Designing a minibinder against the glycosyltransferase TuaH

How does a small protein hold on to a surface made largely of leucine, isoleucine and phenylalanine? These side chains offer no hydrogen bonds, so a partner must fit their shapes and shield them from water, while accommodating the polar groups nearby. That is the problem posed by a patch of helices and loops on TuaH, a putative teichuronic acid biosynthesis glycosyltransferase from Eubacteriales.

Here is the target: MKKIIMCEHLGFDSEFKLGGHHYAESFSKEHYDVLWLCPVYNELIYLKDKDLYKKRKGINKKPFKKIDSISTYAPYSLILYGNYKFLNTKLINKLSIDLTLPNLYKTLSENKFQEVDILWITNIKYYPLIQNVKYKKLIYRCSDNQEEFNTTCKSMVEIENEIIKKSDIVFVTSRNLIEKKRKVREDLVYLPNGVELNNFIRDKYVMPKEFKNNPRKKCIYIGAIDYWFDLKLVKKCADNLKNIDFYLIGPWKIDLSSLKKYDNIHLLGKKDYKEIPNYLYYSDVSIIPFEVSALTDSITPIKLYEYMSVGLNVVSTNFKEMEHINSPAYIGKNYNEFCDYILLAIQNKEKNKEKNIEFAKSNTWEKRFEKIKKYIEKD

And here is our starting binder, 67 residues long: SRYIRYRDFDIYKEERDGYDYYYIYRGGKLKAEMVVKDGELRDAKLYKFDDDVVIVFAFLFYRVFFF

Predicted complex (target, then binder):
């Protein structure tokens, strides 16, 4: 049986599933013996988050216990590595693993994980394992630019660069990160986040009550509404397209009072995740009206794939990550073009349905894992 | 010269050229060492990862940097 150690930022039992969770499950289905290493912890975590500390301690006390066929472990260490005085050097990073109790390398050996087929690093704080675990392949998944966070210290940048250089394969989740990391290494592999479509693809949809007895065309946005959302654009569209209803579904963290004076803009608030596919299916077009700025460079357009999974046409602004994806979405390069494309997308609703569904299905977490397997099987 | 005794470990401190060298012994055998200059950890080595050695090293580290 092949073995993999996955060094991750979260516990496997976290409420929020990220790429690592999906890939751990995929490796398990491929008959890997998977060890998920949670972040190293100690009592300093208790001072910040009591519930997190208790979760880590519980995992530590039951080493290598399986959750959904995946072995989990949280190493306890007397010294934590981080952006704090005296704790922010490469030497402390090494000590954070050396000073684990029980010692992590000893624990790995006792559980037959001292030698594995894959050492998979997402959490760079596990850099010391590169020198102390035997592996056939070293893989780094780069999902954040460490240089841009104020919790990042100089040694973390140095450590990440070393991991990038030493890895057999480096997966990078965005084109922006590829451009920034290319100065360290040229053969980086683009592997964006995938989408989970199980909730969206259904045999039957139920018309939402808000749509009943309304023959007008429906333009929908689903998601959080925050600083990246272009309010001016949505207002422009509502003014230009008075016979189209615009539905905005999701929580918001910015002031939306200026939208309430528009008779054709409807703020529906947060809806149950299970109801979202019904709103999409019975809509005529969807939008991604995001600001085109440095703030949106790293936004992954998961909504693109979710919208398209029910066959819906998408009209989007040309923010950096959208430009790269080369999707069948209608891309408005200015406000007038965006508004015009809403009409065109409505007209072509049935024409593009199958193409949109096929595009969504090609961007699932399963498709991302197929690419991972292709690179692992190269030698 | 001996700096401190902790459990059955003897910790020695030597100062040379502005560096503080700490040596952690148990039964006459060197188990770990730590080097400090200008209030910063400059080097550290544990020759064994026995739980007691790890604990004593962490004790010394916290005493030197945090009290």
């Amino acid at each position: 049986m092949k073995k993999i150690i996955m060094c991750e930022h979260l516990g496997f039992d976290s409420e929020f599933k990220l790429g690592g969770h999906h890939y751990a499950e995929s490796f398990s289905k491929e008959h890997y013996d998977v060890l998920w290493l949670c972040p190293v912890y100690n009592e300093l975590i208790y001072l910040k988050d009591k519930d997190l500390y208790k979760k880590r301690k519980g995992i530590n006390k039951k080493p290598f216990k399986k959750i959904d066929s995946i072995s989990t472990y949280a190493p306890y260490s007397l010294i934590l590595y981080g952006n704090y005085k005296f704790l922010n050097t490469k030497l402390i990073n090494k000590l954070s693993i050396d000073l684990t109790l029980p010692n992590l390398y000893k624990t790995l050996s006792e559980n037959k994980f001292q030698e594995v087929d894959i050492l998979w690093i997402t959490n760079i704080k596990y850099y010391p394992l590169i020198q102390n675990v035997k592996y056939k392949k070293l893989i780094y998944r780069c999902s954040d630019n460490q240089e841009e966070f104020n919790t990042t210290c100089k040694s973390m940048v140095e450590i990440e660069n070393e991991i990038i250089k030493k890895s057999d394969i480096v997966f990078v989740t965005s084109r922006n990160l590829i451009e920034k990391k290319r100065k360290v290494r040229e053969d980086l592999v683009y592997l964006p986040n995938g989408v989970e479509l199980n909730n969206f693809i259904r045999d039957k949809y139920v018309m939402p009550k808000e749509f009943k007895n309304n023959p007008r065309k429906k333009c929908i946005y689903i998601g959080a509404i925050d600083y990246w959302f272009d309010l001016k654009l949505v207002k422009k569209c509502a003014d230009n397209l008075k016979n189209i209803d615009f539905y905005l579904i999701g929580p918001w963290k910015i002031d939306l009072s200026s939208l309430k004076k528009y008779d054709n803009i409807h703020l529906l608030g947060k809806k149950d995740y299970k109801e979202i596919p019904n709103y999409l299916y019975y809509s005529d077009v969807s939008i991604i009206p995001f600001e085109v700025s440095a703030l949106t460079d790293s936004i992954t357009p998961i909504k693109l794939y979710e919208y398209m999974s029910v066959g819906l046409n998408v009209v989007s602004t040309n923010f950096k990550e959208m430009e790269h994806i080369n999707s069948p979405a209608y891309i408005g390069k200015n406000y007038n073009e965006f508004c015009d494309y809403i009409l065109l997308a409505i007209q072509n609703k049935e024409k593009n349905k199958e193409k949109n569904i096929e595009f969504a299905k090609s961007n699932t977490w399963e498709k991302r894992f197929e690419k991972i397997k292709k690179y692992i099987e190269k030698d | 010269s001996r700096y401190i005794r902790y459990r059955d470990f003897d910790i020695y401190k030597e100062e040379r050229d502005g560096y503080d060298y700490y040596y952690i012994y148990r039964g006459g055998k060197l188990k770990a060492e730590m080097v400090v200059k200008d209030g910063e950890l400059r080097d550290a080595k544990l020759y064994k990862f026995d739980d007691d050695v790890v604990i004593v090293f962490a004790f010394l580290f916290y005493r030197v940097f945090f009290f």

All the structures and binding effects we discuss come from computer prediction, with no laboratory measurement behind them.

The binder meets the target with a strand, a loop and a helix. Its strand residues Leu41, Ala44 and Leu46 rest on target Leu91, Leu95 and Leu99, respectively. Binder Phe49 sits in the loop, and the helix follows, its contacts running from target Leu101 at one end to Phe86 at the other. Each variant is built on the best design so far, the current lead, and compared with it.

1. We begin with four helix mutations: aspartate 51 to isoleucine, phenylalanine 57 to leucine, alanine 58 to isoleucine and phenylalanine 65 to tyrosine. Predicted affinity decreases sharply. The original residues cover target Leu101, Leu95, Leu99, Leu78 and Phe86. The variant cannot be placed reliably on the target, so we cannot tell which change is responsible.

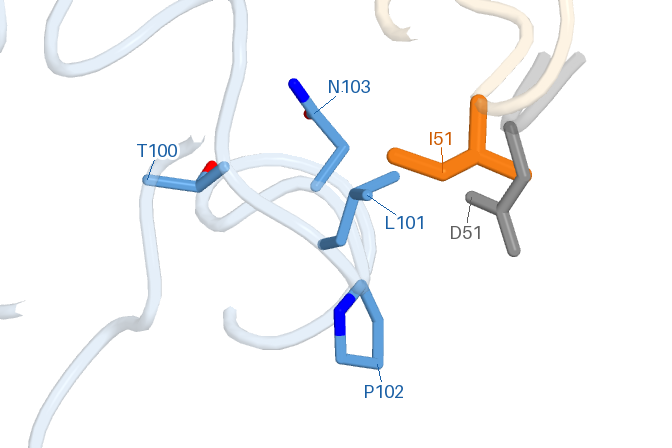
Aspartate 51 to isoleucine, overlaid on the earlier pose near target Leu101 and Pro102, with the old side chain gray, the new one orange and target residues blue. In every panel, a dashed line is a polar contact in that particular model; only those that persist from model to model count as bonds in the text.

2. Changing only aspartate 51 to phenylalanine is predicted to diminish binding greatly. The aspartate lies against target Leu101, and with the ring in its place no dependable complex emerges. A leucine neighbor might seem to invite a hydrophobic partner, but perhaps this position needs something smaller or more polar.

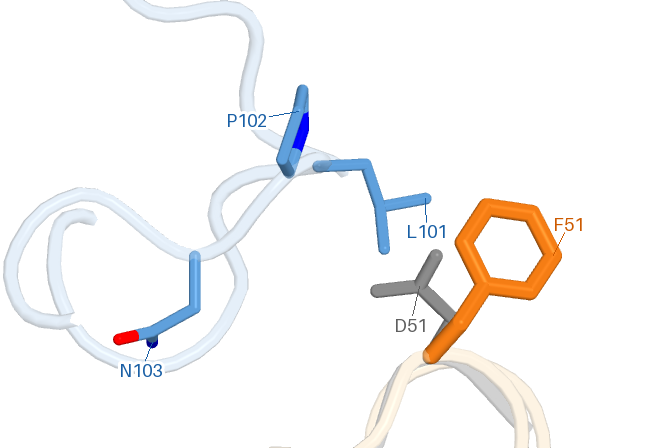
Aspartate 51 to phenylalanine, beside target Leu101, Pro102 and Asn103.

3. This variant combines aspartate 43 to leucine, alanine 58 to tyrosine and phenylalanine 61 to isoleucine, and it is computed to be unfavorable. Strand position 43 still only grazes target Leu91, while Tyr58 adds a contact with target Ile79. But where Phe61 nestles among target Ile79, Leu87 and Ile92, isoleucine hardly reaches the surface. Binder Tyr62 also loses its hydrogen bond to the target's Leu78 backbone. Such losses plausibly outweigh the contacts gained elsewhere.

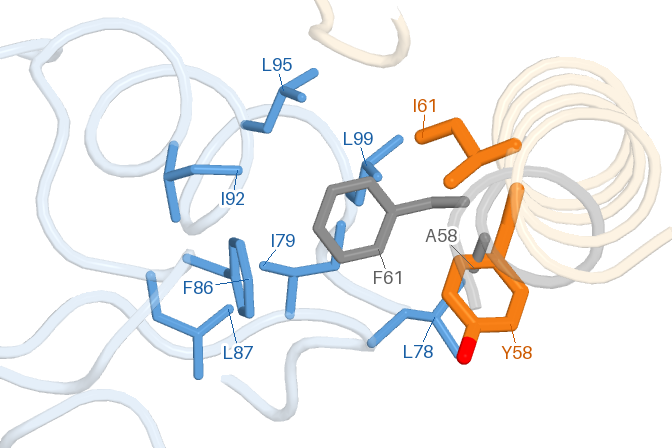
Phenylalanine 61 to isoleucine and alanine 58 to tyrosine, with target Leu78, Ile79, Leu87 and Ile92.

4. Now take phenylalanine 49 to isoleucine, aspartate 51 to glutamate and phenylalanine 66 to leucine. Predicted affinity is essentially unchanged, and the starting design remains the current lead. Glu51 keeps the contact with target Leu101. Position 49 loosens its hold on target Asp98 and Asn103, and position 66 lets go of target Phe86, which suggests that neither binder ring is essential.

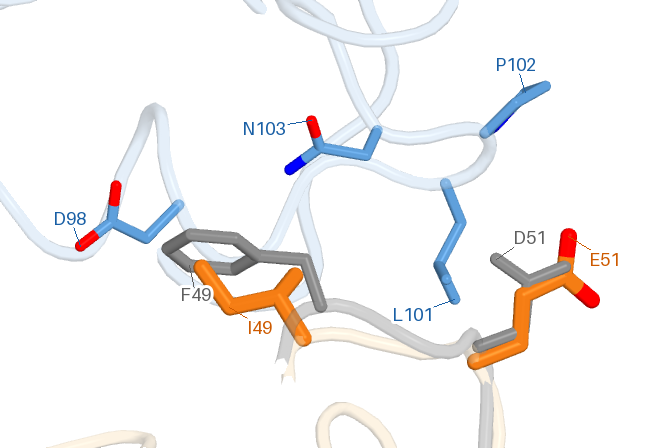
Phenylalanine 49 to isoleucine and aspartate 51 to glutamate, near target Asp98, Leu101 and Asn103.

5. Together, aspartate 43 to tryptophan, alanine 44 to valine, valine 54 to tryptophan and isoleucine 55 to methionine are computed to be strongly unfavorable. In the current lead, Ala44, Val54 and Ile55 lie along target Leu95, Leu99 and Leu101. Added bulk may crowd this face, though without a trustworthy pose that remains a guess.

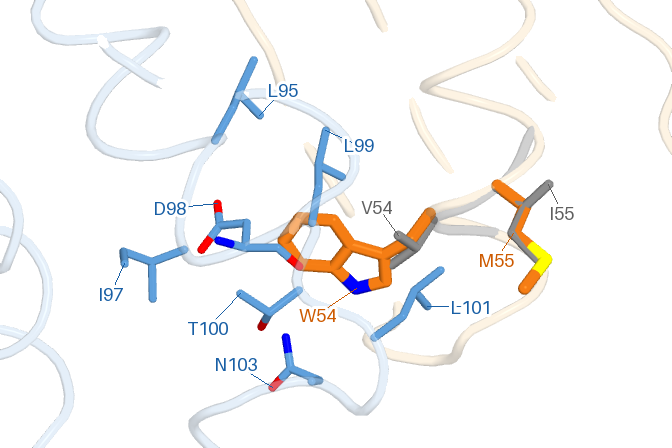
Valine 54 to tryptophan and isoleucine 55 to methionine, overlaid on the earlier pose near target Leu99 and Leu101.

6. With phenylalanine 49 to asparagine, aspartate 51 to asparagine and isoleucine 55 to arginine, predicted affinity increases, and this becomes the current lead. Asn49 merely brushes target Asn103, while positions 51 and 55 both stay against target Leu101. Arginine can offer a leucine its hydrocarbon stem and leave its charge in water. Still, no new contact explains the gain, and we cannot credit any single mutation.

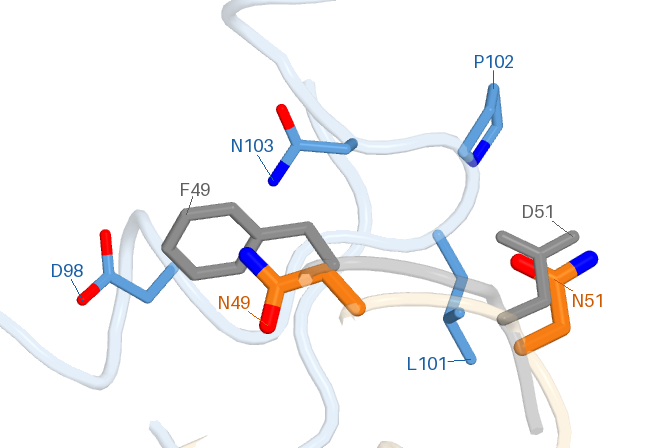
Phenylalanine 49 to asparagine and aspartate 51 to asparagine, with target Asp98, Leu101 and Asn103.

7. Next come isoleucine 4 to leucine, arginine 42 to valine, asparagine 49 to arginine and asparagine 51 to aspartate. The set is predicted to boost binding, and all four carry forward. Arg49 forms a salt bridge with target Asp98, although it also approaches the positive charge of target Lys94. The rest behave as before: position 4 makes no lasting contact, 42 skims target Leu91, and 51 rests on target Leu101. The salt bridge is a tempting explanation, but this variant does not isolate it.

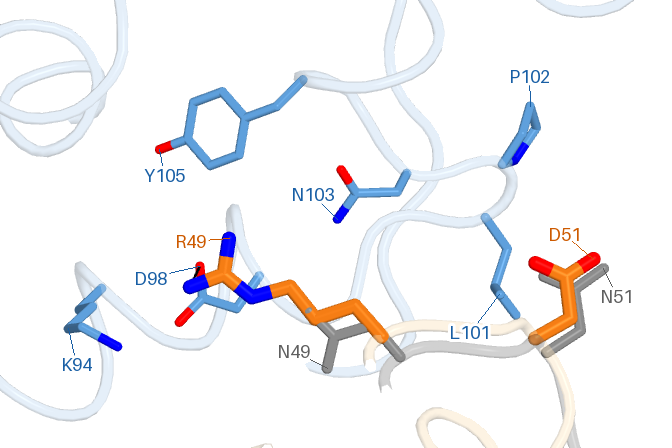
Asparagine 49 to arginine and asparagine 51 to aspartate, near target Lys94, Asp98 and Leu101.

8. Aspartate 43 to glutamate, phenylalanine 61 to threonine and phenylalanine 66 to tyrosine bring a large decrease in predicted affinity. Glu43 stays at the margin, and Tyr66 slips off target Phe86. The small, polar Thr61 keeps target Ile79 but gives up Leu87 and Ile92, and binder Phe57 parts from target Leu95. Since variant 4 tolerates losing the contact at 66, position 61 is the likelier cause.

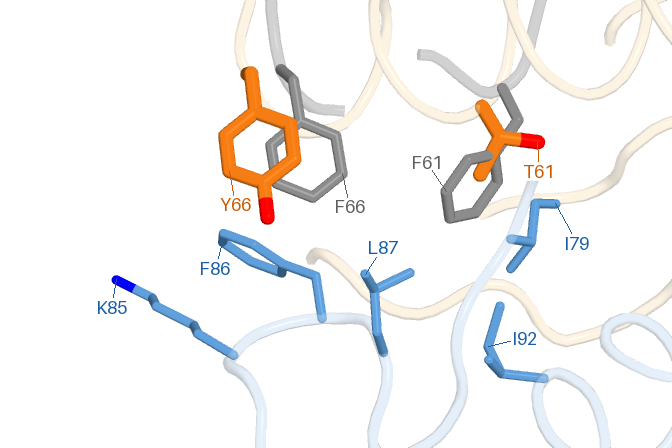
Phenylalanine 61 to threonine and phenylalanine 66 to tyrosine, with target Ile79, Phe86, Leu87 and Ile92.

9. A single reversal, arginine 49 to asparagine, leaves predicted binding about the same. The salt bridge to target Asp98 disappears, along with the likely repulsion from target Lys94, so the two may cancel. The current lead keeps Arg49, but the gain in variant 7 probably owes more to the accompanying mutations.

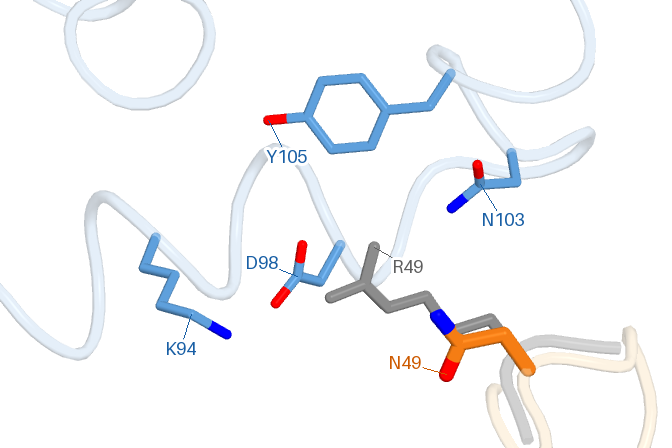
Arginine 49 to asparagine, beside target Lys94, Asp98 and Asn103.

10. On its own, valine 54 to alanine is computed to be favorable, giving us a new current lead. The smaller helix residue keeps target Leu99 and releases Leu101. Meanwhile binder Ala44 picks up target Leu91, and binder Arg49 leaves target Lys94 and Asp98 to lie against Lys106. Trimming this side chain may let the whole binder settle into a better fit.

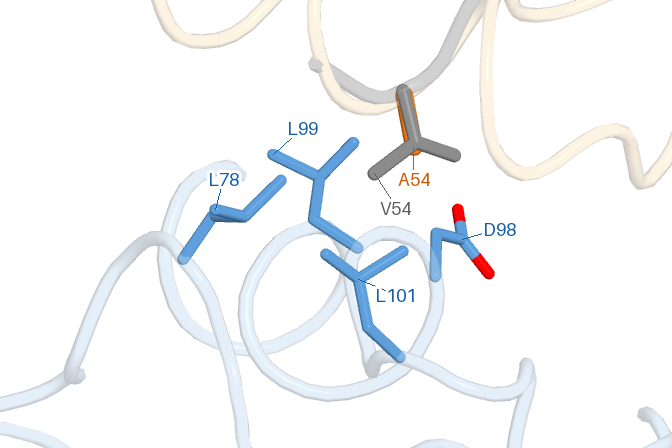
Valine 54 to alanine, with target Leu78, Leu99 and Leu101.

11. When we mutate phenylalanine 57 to glutamine, predicted affinity decreases steeply. The ring spans target Leu95 and Leu99, whereas glutamine scarcely meets Leu99. A polar amide is presumably a poor cover for these leucines, and here the loss belongs to one mutation.

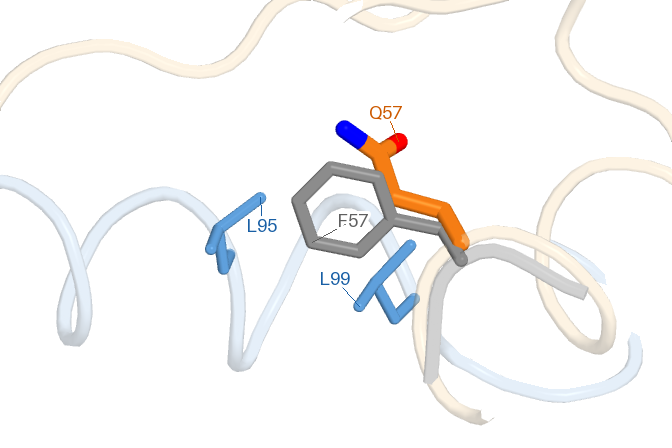
Phenylalanine 57 to glutamine, beside target Leu95 and Leu99.

12. The combination of alanine 44 to leucine, arginine 49 to isoleucine and arginine 55 to phenylalanine is predicted to diminish binding substantially. Leu44 retains target Leu91 and Leu95, and Phe55 even adds target Leu78. However, Ile49 lies on target Asp98, without the hydrogen bonds that Arg49 makes to target Lys106 and Asn132, and binder Phe57 loses target Leu99. The extra hydrophobic bulk may displace more useful contacts.

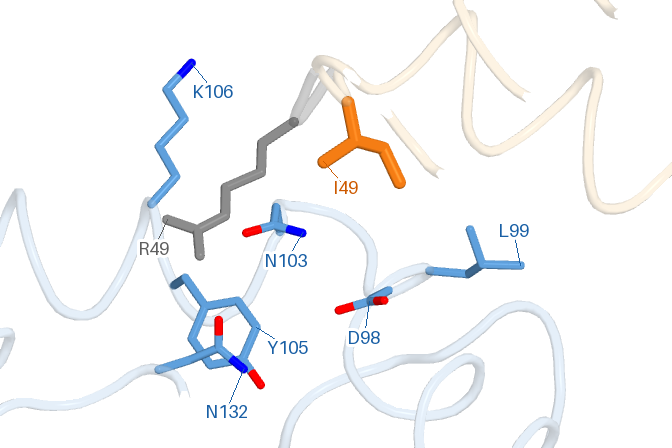
Arginine 49 to isoleucine, with target Asp98, Tyr105, Lys106 and Asn132.

13. Aspartate 43 to isoleucine, alone, is computed to be highly unfavorable. The aspartate has only a glancing contact with target Leu91, yet the variant has no reliable bound position. The contacts do not explain this result.

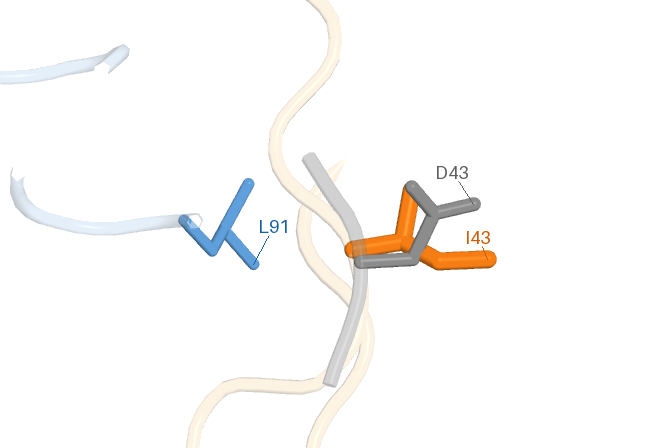
Aspartate 43 to isoleucine, overlaid on the earlier pose near target Leu91.

14. With arginine 49 to leucine, phenylalanine 57 to lysine and phenylalanine 61 to proline, predicted affinity decreases markedly. No convincing complex is modelled, so we can only reason from chemistry. Both central rings are gone, lysine brings a charge toward the target's leucines, and proline tends to break a helix.

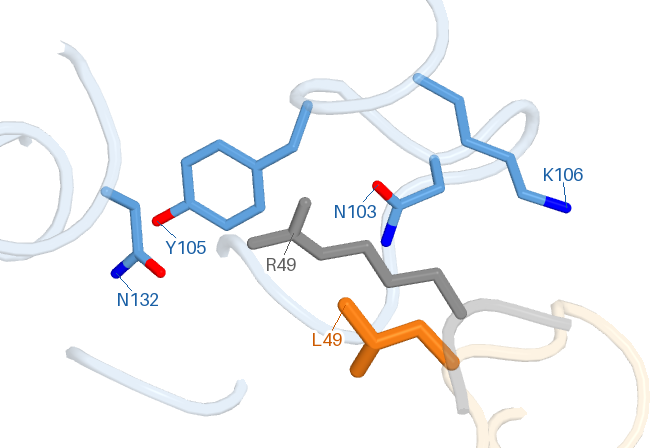
Arginine 49 to leucine, overlaid on the earlier pose near target Asn103, Tyr105, Lys106 and Asn132.

The best design overall is variant 10: SRYLRYRDFDIYKEERDGYDYYYIYRGGKLKAEMVVKDGELVDAKLYKRDDDVARVFAFLFYRVFFF

It carries isoleucine 4 to leucine, arginine 42 to valine, phenylalanine 49 to arginine, valine 54 to alanine and isoleucine 55 to arginine. Its interface is modelled with confidence, and its predicted binding is far better than that of the starting design.

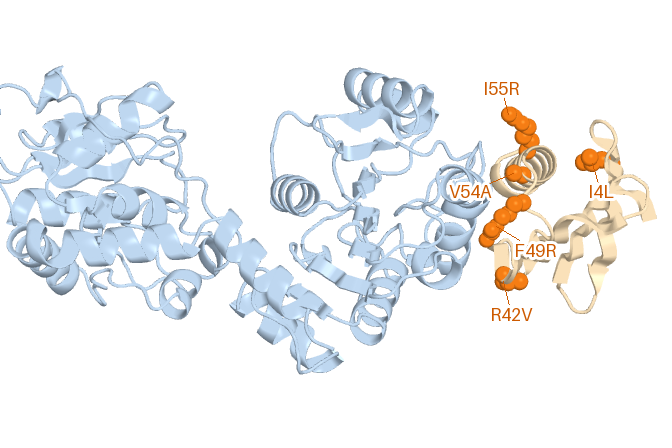
The final complex, with the target pale blue, the binder pale orange and side chains that differ from the start as orange spheres.

So what does this target want? The predictions favor large hydrophobic rings at the center of the binder's helix: Phe57 over target Leu95 and Leu99 and, on less direct evidence, Phe61 among target Ile79, Leu87 and Ile92. Beside them, alanine is preferred to valine at 54, and no variant enlarging Ala44 or Ala58 helps. Binder Leu41 covers target Leu91, Tyr62 hydrogen bonds to the target's Leu78 backbone, and Phe65 and Phe66 meet target Phe86.

At the rim, the predictions favor designs with polar residues at binder positions 43, 51 and 55, while 49 accepts arginine or asparagine. They argue against polar replacements for the central rings, and against bulky hydrophobic residues at 43 or 51, even with a target leucine next door.